The target was isoform 3 of thiosulfate:glutathione sulfurtransferase, from Eutheria.

Target sequence: MAGAPTVSLPELRSLLASGRARLFDVRSREEAAAGTIPGALNIPVSELESALQMEPAAFQALYSAEKPKLEDEHLVFFCQMGKRGLQATQLARSLGYTGYGEVWLLAGR

Starting nanobody: QVQLQESGGGLVQAGGSLRLSCTYSGQTSDGIVVGWFRQAPGKERETVATIWVIFGITQYADAVKGRFTISRDNAKDTVYLEMNSLKPEDTAVYYCASGDLEEWLSGPYNWGQGTQVTVSS

Predicted starting complex, target first:
């Protein structure tokens, strides 16, 4: 059935090796503090809408990272079971981002 | 299954340097993450530094940024922790651990046995 675009692990490897992907952990802060993928920026899905709508300077101040631009090609959202990653991807689409996807890291069981 | 073996711990004076090694073997995946953790007596184990091995992407705890460097040597299947400007507060047992992406996000990790680092003043 139709869903958000997904990014396979081999695809993600290629994008990260070329520097063309930004990786977002959309789990809770508590989950990310217990361990996350190196290089990922944690923005819990519950605050992602606000984060993507704030001014770039405010984003930088809050997350210590550059806010994604609408034209950025590869915004990759992940979570444990895929549900929050899908929600994040749909949210990014609704806000005008064009280069979004998710990585399904667990089988969903 | 991945097996891990740490080495390189010891006694060092404050301000000194030490390099820990974590050699891993067994079946690994493209998504393997290796991390260094430490546990001081009476304290909870805490993350020190992590590396997504095949990509070389790293992340550090605030307390060690600028002083510690995690790196890899894929020819030797080894991850290093170079520790500089050591402080007595860095005294702990240091463990390496690994997991593929699923294990890293949900556990359990594969743990080494640990190596003692003692920093004297």
């Amino acid at each position: 059935m139709a869903g958000a675009p997904t990014v396979s692990l081999p695809e993600l490897r290629s994008l990260l090796a070329s520097g063309r992907a930004r990786l977002f952990d959309v789990r809770s802060r508590e989950e990310a503090a217990a361990g996350t993928i190196p290089g990922a920026l944690n923005i819990p899905v519950s605050e992602l809408e606000s984060a993507l709508q704030m001014e770039p300077a405010a984003f930088q101040a809050l997350y210590s990272a550059e806010k994604p631009k609408l034209e950025d090609e590869h915004l990759v959202f992940f979570c444990q079971m895929g549900k929050r990653g899908l929600q994040a991807t749909q949210l990014a689409r609704s806000l005008g981002y064009t280069g979004y996807g998710e990585v399904w890291l667990l089988a969903g069981r | 299954q991945v097996q891990l073996q740490e080495s390189g711990g010891g006694l060092v004076q404050a301000g000194g340097s030490l390099r820990l090694s974590c050699t891993y073997s067994g079946q690994t995946s493209d998504g393997i993450v290796v991390g260094w953790f430490r546990q001081a007596p009476g304290k909870e184990r805490e993350t020190v530094a992590t590396i997504w091995v095949i990509f070389g992407i790293t992340q550090y705890a605030d307390a060690v940024k600028g002083r510690f460097t995690i790196s890899r040597d894929n020819a030797k299947d080894t991850v290093y922790l170079e520790m500089n400007s050591l402080k007595p507060e860095d005294t702990a047992v240091y463990y390496c651990a690994s997991g593929d992406l699923e294990e890293w996000l949900s556990g359990p990790y594969n743990w080494g046995q640990g190596t003692q680092v003692t920093v004297s003043s």

All structures and outcomes described here were predicted by computation, and none was tested experimentally.

## Trial 1

Per the model, D30S+L101F+S106K lowered binding relative to the starting design, which remained the reference. Binder D30 in CDR1 had formed a salt bridge with target R13, while in CDR3, L101 had rested against target L9 and I37, and S106 had grazed target Q80 and L106. Losing the charge pair may have mattered, but the variant could not be placed reliably, so its contacts were unknown.

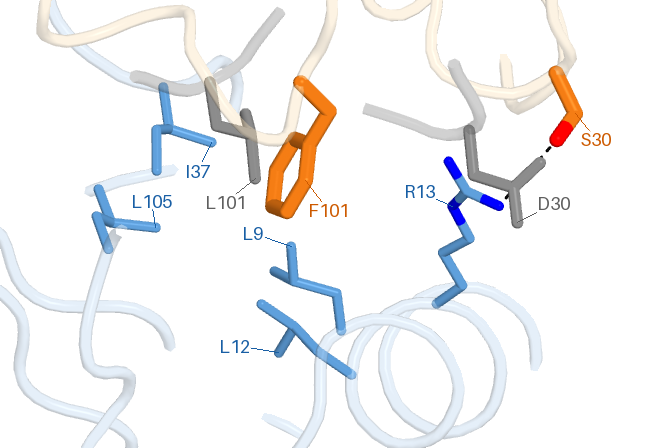
L101F and D30S near target L9, R13 and I37, with old side chains in gray, new ones in orange and target residues in blue. In every panel, a dashed line is a polar contact in that particular model; some don't hold up in repeat predictions, and the text doesn't count them.

## Trial 2

Swapping in D30S+F55L+L101F left a weaker predicted binder. Besides removing the same charge, it shrank F55 in CDR2, whose ring had covered R13 and L16 on a target helix. No dependable complex emerged to show which change was responsible.

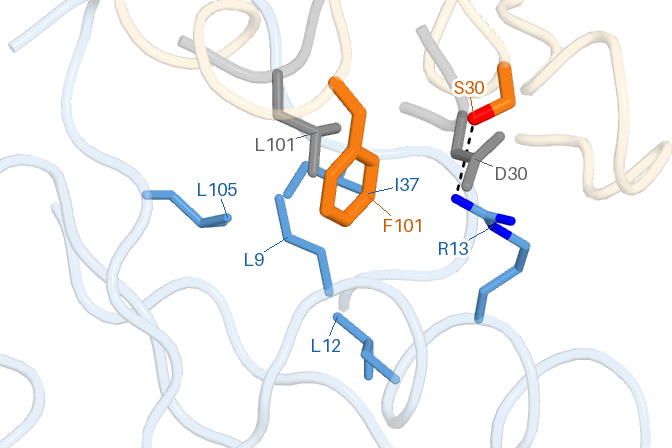
L101F and D30S beside target L9, L12, R13 and I37.

## Trial 3

Carrying I57D+S106K, the binder was expected to attach less firmly. Both substitutions introduced charge, one where CDR2 had touched target P38 and one at the CDR3 edge of the interface. The variant's position on the target was uncertain, leaving the loss unexplained.

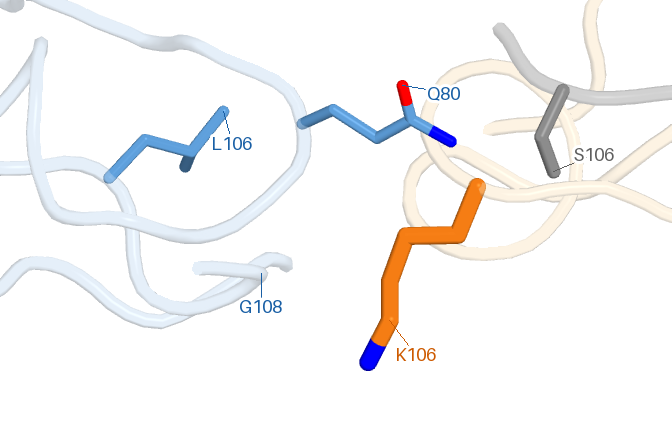
S106K near target Q80, L106 and G108.

## Trial 4

Computed binding fell after V33D+W104Y+Y109L. Binder V33 had lain against target P38, W104 had packed against target T36 and hydrogen-bonded to its backbone, and Y109 had brushed target A34 and G35. No reliable pose was found, but a carboxylate beside proline and the loss of the indole could each have weakened the hold on this stretch.

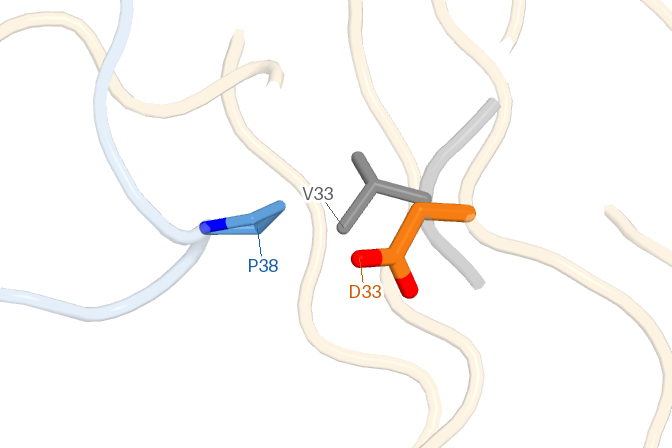
V33D beside target P38, with the variant laid onto the earlier design's pose.

## Trial 5

Introducing I54Q+E102I+Y109S gave about equal predicted binding, and the reference stood. Binder Q54 skimmed target R13 as isoleucine had. Position 102 kept its contact with target L106 and exchanged target L105 for L9, while S109 made no lasting contact. Elsewhere, binder W104 gained target G35 and binder L105 lost target I37. These changes apparently either mattered little or offset one another.

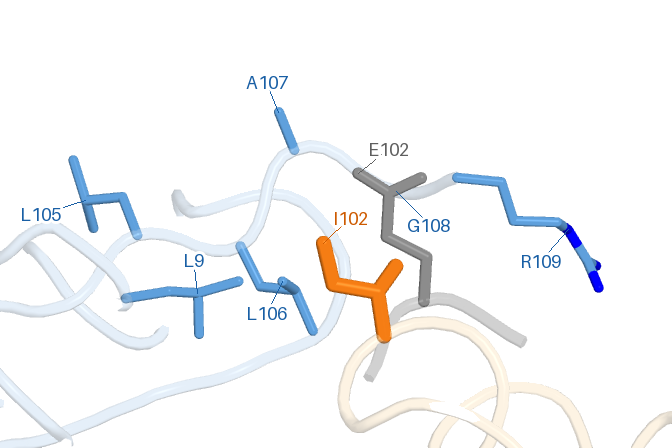
E102I among target L9, L105 and L106.

## Trial 6

With W52Y+L101E+E102N, the modelled attachment was less firm. Binder W52 in CDR2 had spanned target L16, I37 and P38, L101 had met target L9 and I37, and E102 had leaned on target L105 and L106. A smaller ring and a new charge probably suited this nonpolar surface poorly, although no trustworthy pose was available to confirm it.

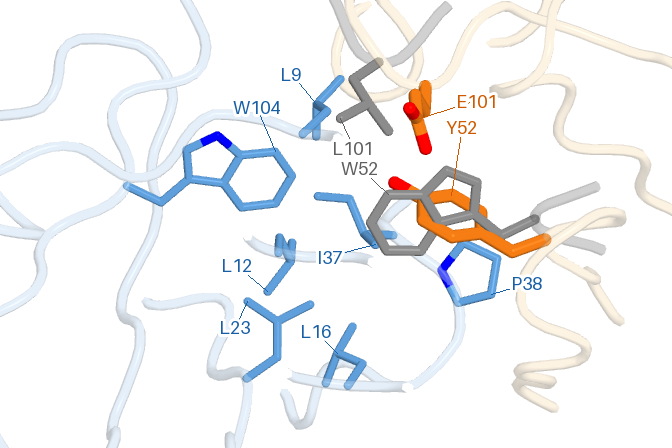
W52Y and L101E near target L9, L16, I37 and P38.

## Trial 7

According to the model, binding declined after D30W+F55W. The substitutions put bulky indoles at positions that had both touched target R13, and removed the acid paired with it. Crowding and lost charge attraction were both plausible causes, but the binding geometry remained unresolved.

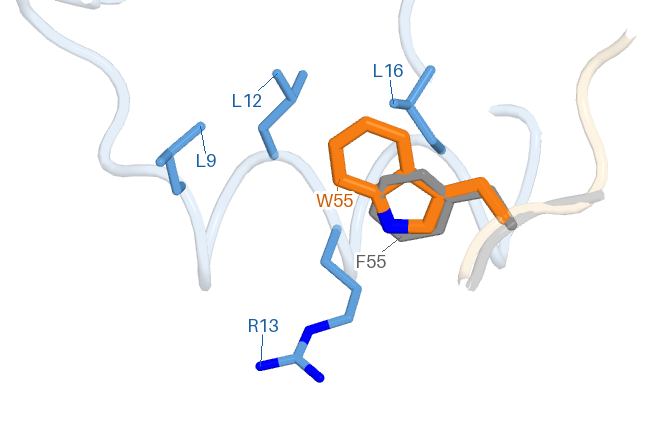
F55W near target R13 and L16, with the variant laid onto the earlier design's pose.

## Trial 8

Swapping in I54V+F55Q+S106K produced a stronger predicted binder, which became the reference. Binder V54 gave up a marginal contact with target R13, and Q55 lay against target A17, where phenylalanine had covered R13 and L16. The longer K106 reached target A107.

New hydrogen bonds joined binder T47 to the backbone of target A34, and the backbones of binder T58 and target G39. Meanwhile, binder W52 and L101 lost target I37, and W52 also lost target P38. The added backbone bonding may have outweighed the lost packing, though no single substitution could be credited.

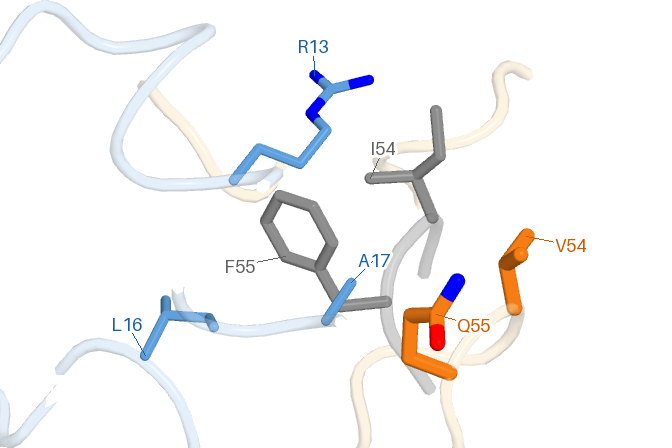
F55Q and I54V beside target R13, L16 and A17.

## Trial 9

Carrying I57D+L101F, the binder was predicted to attach more firmly, and both substitutions were carried forward. In the reference, L101 had packed only against target R13, whereas F101 also reached target L12, L16 and I37, a nonpolar surface suited to a broad ring. Binder D57 kept target P38 and added G39. Binder W104 and L105 gained target P38 and I37, respectively, although binder Q59 lost its contact with target P38 and its hydrogen bonds to the backbone of target G39 and A40.

Both substitutions had appeared in weaker variants, suggesting that their value depended on the surrounding sequence.

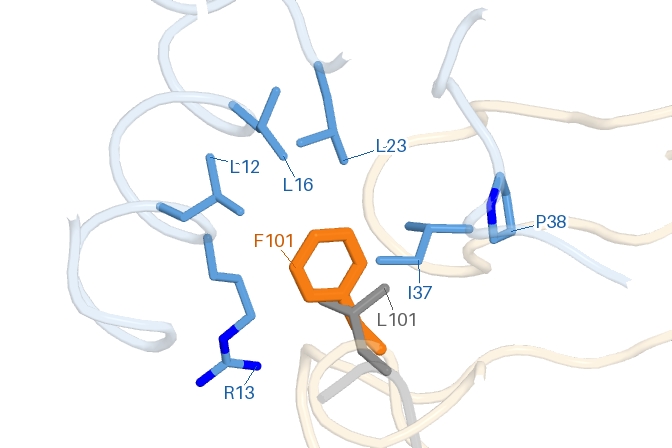
L101F among target L12, R13, L16 and I37.

## Trial 10

Modelled binding dropped sharply after S29G+G31K+E102I. Binder S29 had made no stable contact and G31 had only grazed target R13, but E102 by now touched target L9 and formed a salt bridge with R13. The variant could not be positioned with confidence. Removing that acid while placing lysine near the arginine was a likely cause, consistent with E102I being tolerated in trial 5, before the bridge existed.

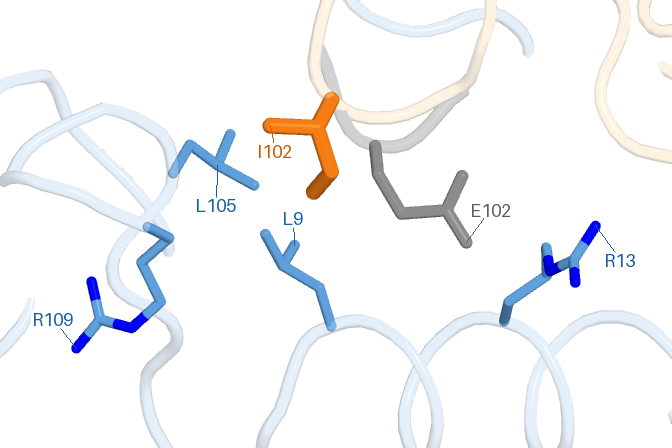
E102I near target L9 and R13, with the variant laid onto the earlier design's pose.

## Trial 11

Introducing P108R+Y109R made a stronger binder in the prediction, and this became the reference. Neither CDR3 position had been in steady contact with the target. Binder R108 stayed free, but R109, a long hydrogen-bond donor, reached the backbone of target A34.

The pose also shifted. Binder D30 formed a salt bridge with target R13, and binder W52 gained target L9 and I37, while binder Q55, T58 and Q59 lost their respective contacts with target A17, G39 and T36. The benefit may have come from this reseating as much as from the new hydrogen bond.

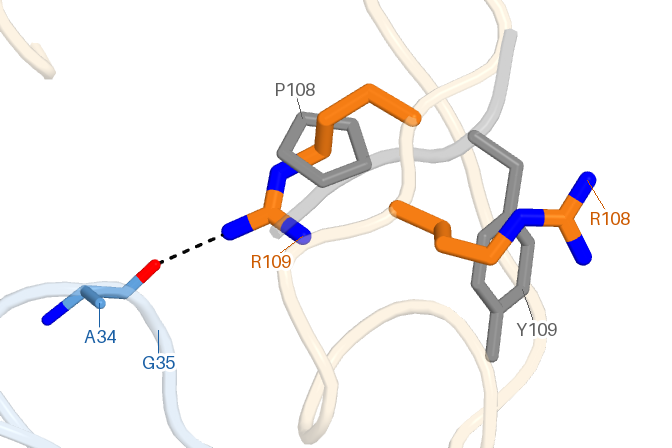
Y109R and P108R near target A34 and G35, with the old binder laid onto the new pose.

## Trial 12

With G31V+I32D, the binder was expected to hold far less firmly. V31 lost glycine's faint contact with target L9, while position 32, previously uninvolved, formed a salt bridge with target R13. The pose moved, and binder D30 lost its own bridge as W52 left target L9 and R13. Fresh contacts from binder Q55 and F101 to target L16, and from binder D100 to target L9, apparently did not compensate.

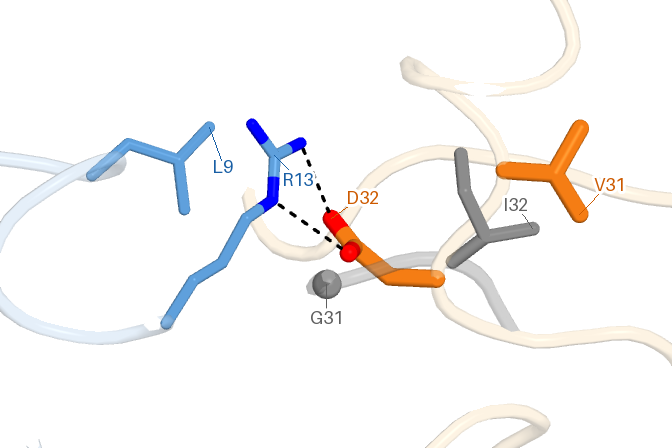
I32D and G31V near target L9 and R13, with the old binder laid onto the new pose.

## Trial 13

Per the model, binding fell steeply after I32D+V53I. Neither position held a steady target contact before or after. Nevertheless, binder D30 traded its salt bridge with target R13 for a backbone hydrogen bond, and W52 again left target L9 and R13. The effect seemed indirect, perhaps because I32 had helped support the binding loops.

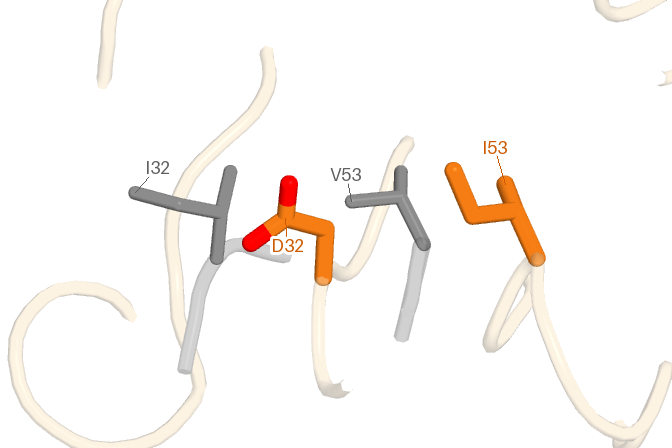
I32D and V53I, with no target residue close enough to be drawn.

## Trial 14

Swapping in F101I+E102D+W104F left a much weaker predicted binder. Binder I101 retained the contacts that F101 now made with target L9 and I37, and position 102 was disengaged with either acid. The clearest change was at 104. Tryptophan had covered target G35 and T36 and hydrogen-bonded to the T36 backbone, whereas phenylalanine, which has no side-chain donor, merely brushed G35. That loss probably contributed, though it was not tested alone.

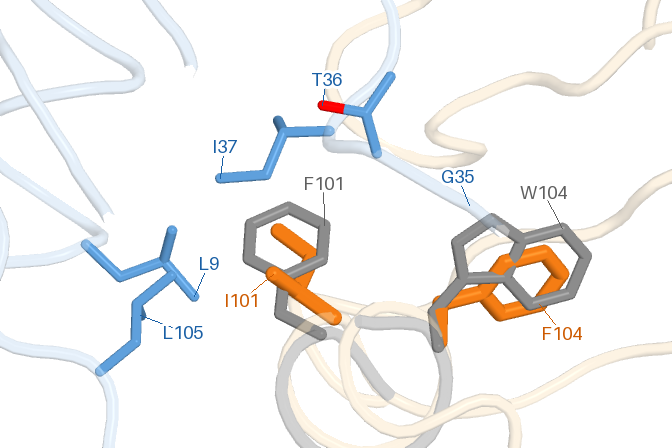
F101I and W104F beside target L9, G35, T36 and I37.

## Trial 15

Carrying D30S+I32D, the binder attached far less firmly in the model. S30 lost the aspartate's packing against target L9 and its salt bridge with R13, which binder D32 took over. Binder W52 also lost target L9, Q59 lost target P38 and W104 lost target G35. An acid two positions along thus seemed a poor replacement, even with the same partner.

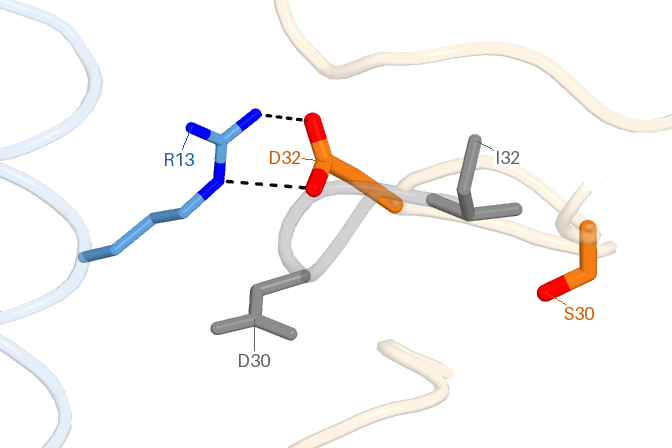
D30S and I32D around target R13, with the old binder laid onto the new pose.

## Trial 16

Computed binding moved far downward after I32D+G99A. Position 99 in CDR3 made no steady target contact in either form. Binder D32 again paired with target R13, while D30 lost its bridge and W52 lost target L9 and R13. The recurring pattern implicated I32D, although it never appeared by itself.

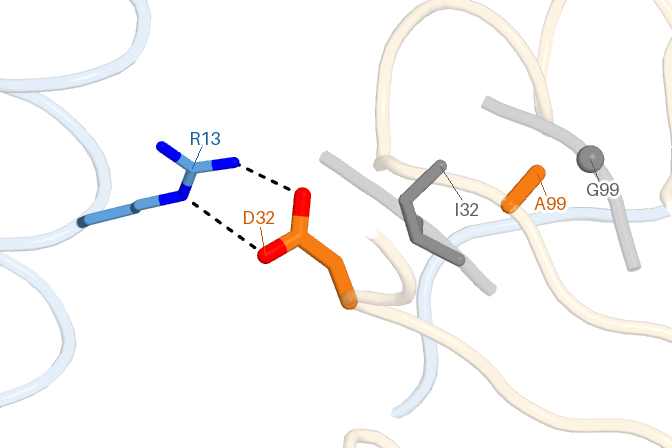
I32D and G99A with target R13.

## Trial 17

Introducing D30S+Q55L gave a far weaker predicted binder. Binder S30 still touched target R13 but could not pair with its charge, and L55 exchanged glutamine's hydrogen bond to R13 for packing against target L16 and A17. Binder W52 also lost target L9, and binder L105 lost target R27. The added nonpolar contact apparently could not replace the arginine's polar partners.

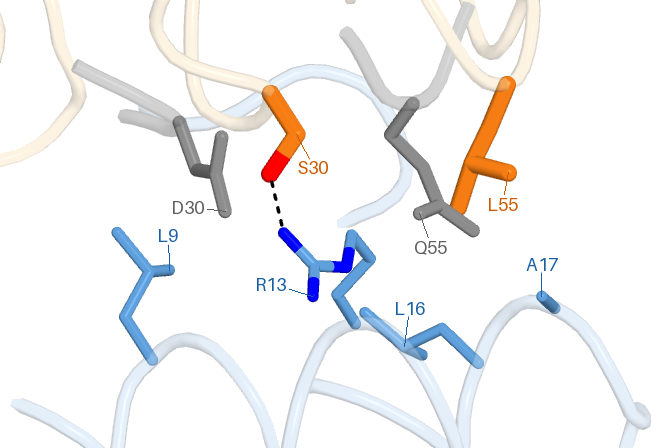
Q55L and D30S near target L9, R13, L16 and A17.

## Trial 18

With D30S+R109E, the expected attachment was far less firm. The substitutions removed the salt bridge to target R13 and replaced the arginine bonded to the backbone of target A34 with a side chain unable to donate that bond. Either loss could have contributed, but no credible pose emerged to distinguish them.

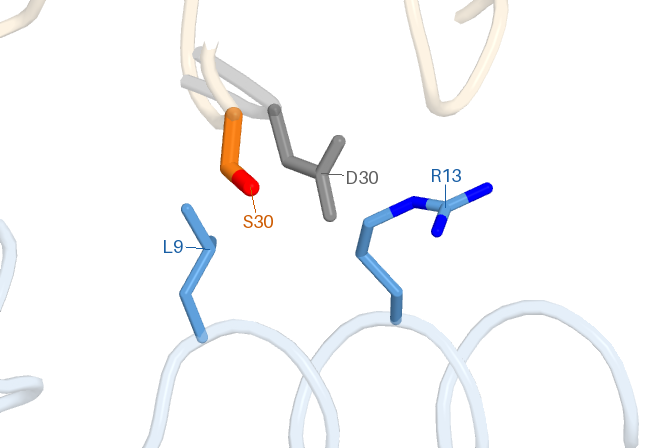
D30S near target L9 and R13, with the variant laid onto the earlier design's pose.

## The final design and the target's preferences

The best design came from trial 11 and carried I54V+F55Q+I57D+L101F+S106K+P108R+Y109R. It was predicted to bind far better than the starting nanobody, with moderate confidence in the modelled interface.

Final sequence: QVQLQESGGGLVQAGGSLRLSCTYSGQTSDGIVVGWFRQAPGKERETVATIWVVQGDTQYADAVKGRFTISRDNAKDTVYLEMNSLKPEDTAVYYCASGDFEEWLKGRRNWGQGTQVTVSS

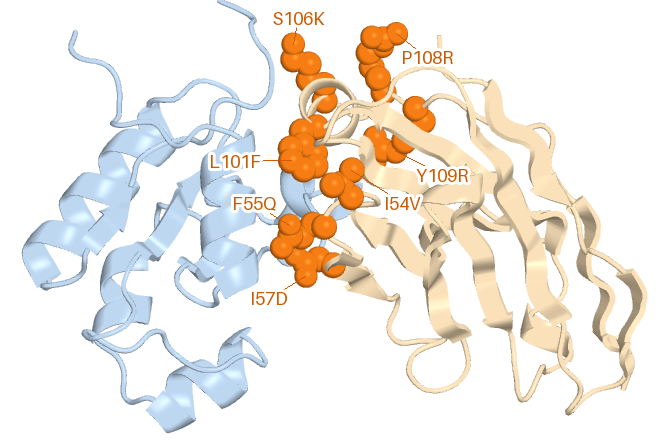
The final complex, with the target in pale blue, the binder in pale orange and side chains that differ from the start as orange spheres.

The predictions favored aromatic side chains on the nonpolar surface between the target's helix and the loop containing I37. Binder W52 spanned target L9, L12, R13, L16, I37 and P38, with F101 also covering L9 and I37. Target R13 was best served by polar partners, an acid at binder position 30 and glutamine at 55, with V54 packed alongside.

From target A34 to G39, they favored close packing and hydrogen bonds to the backbone. Binder W104 and R109 supplied donors for target T36 and A34, while binder V33, D57 and Q59 surrounded target P38. Binder L105 added nonpolar packing against target R27, T36 and F78, and backbone hydrogen bonds to target R27 and Q80.

The predictions disfavored variants that removed binder D30, placed an acid at 32, 33, 101 or 109, or reduced W52 or W104 to a smaller ring. Because substitutions were always made in groups, these preferences remained inferences, and several residues in the best design had first appeared in variants predicted to bind more weakly.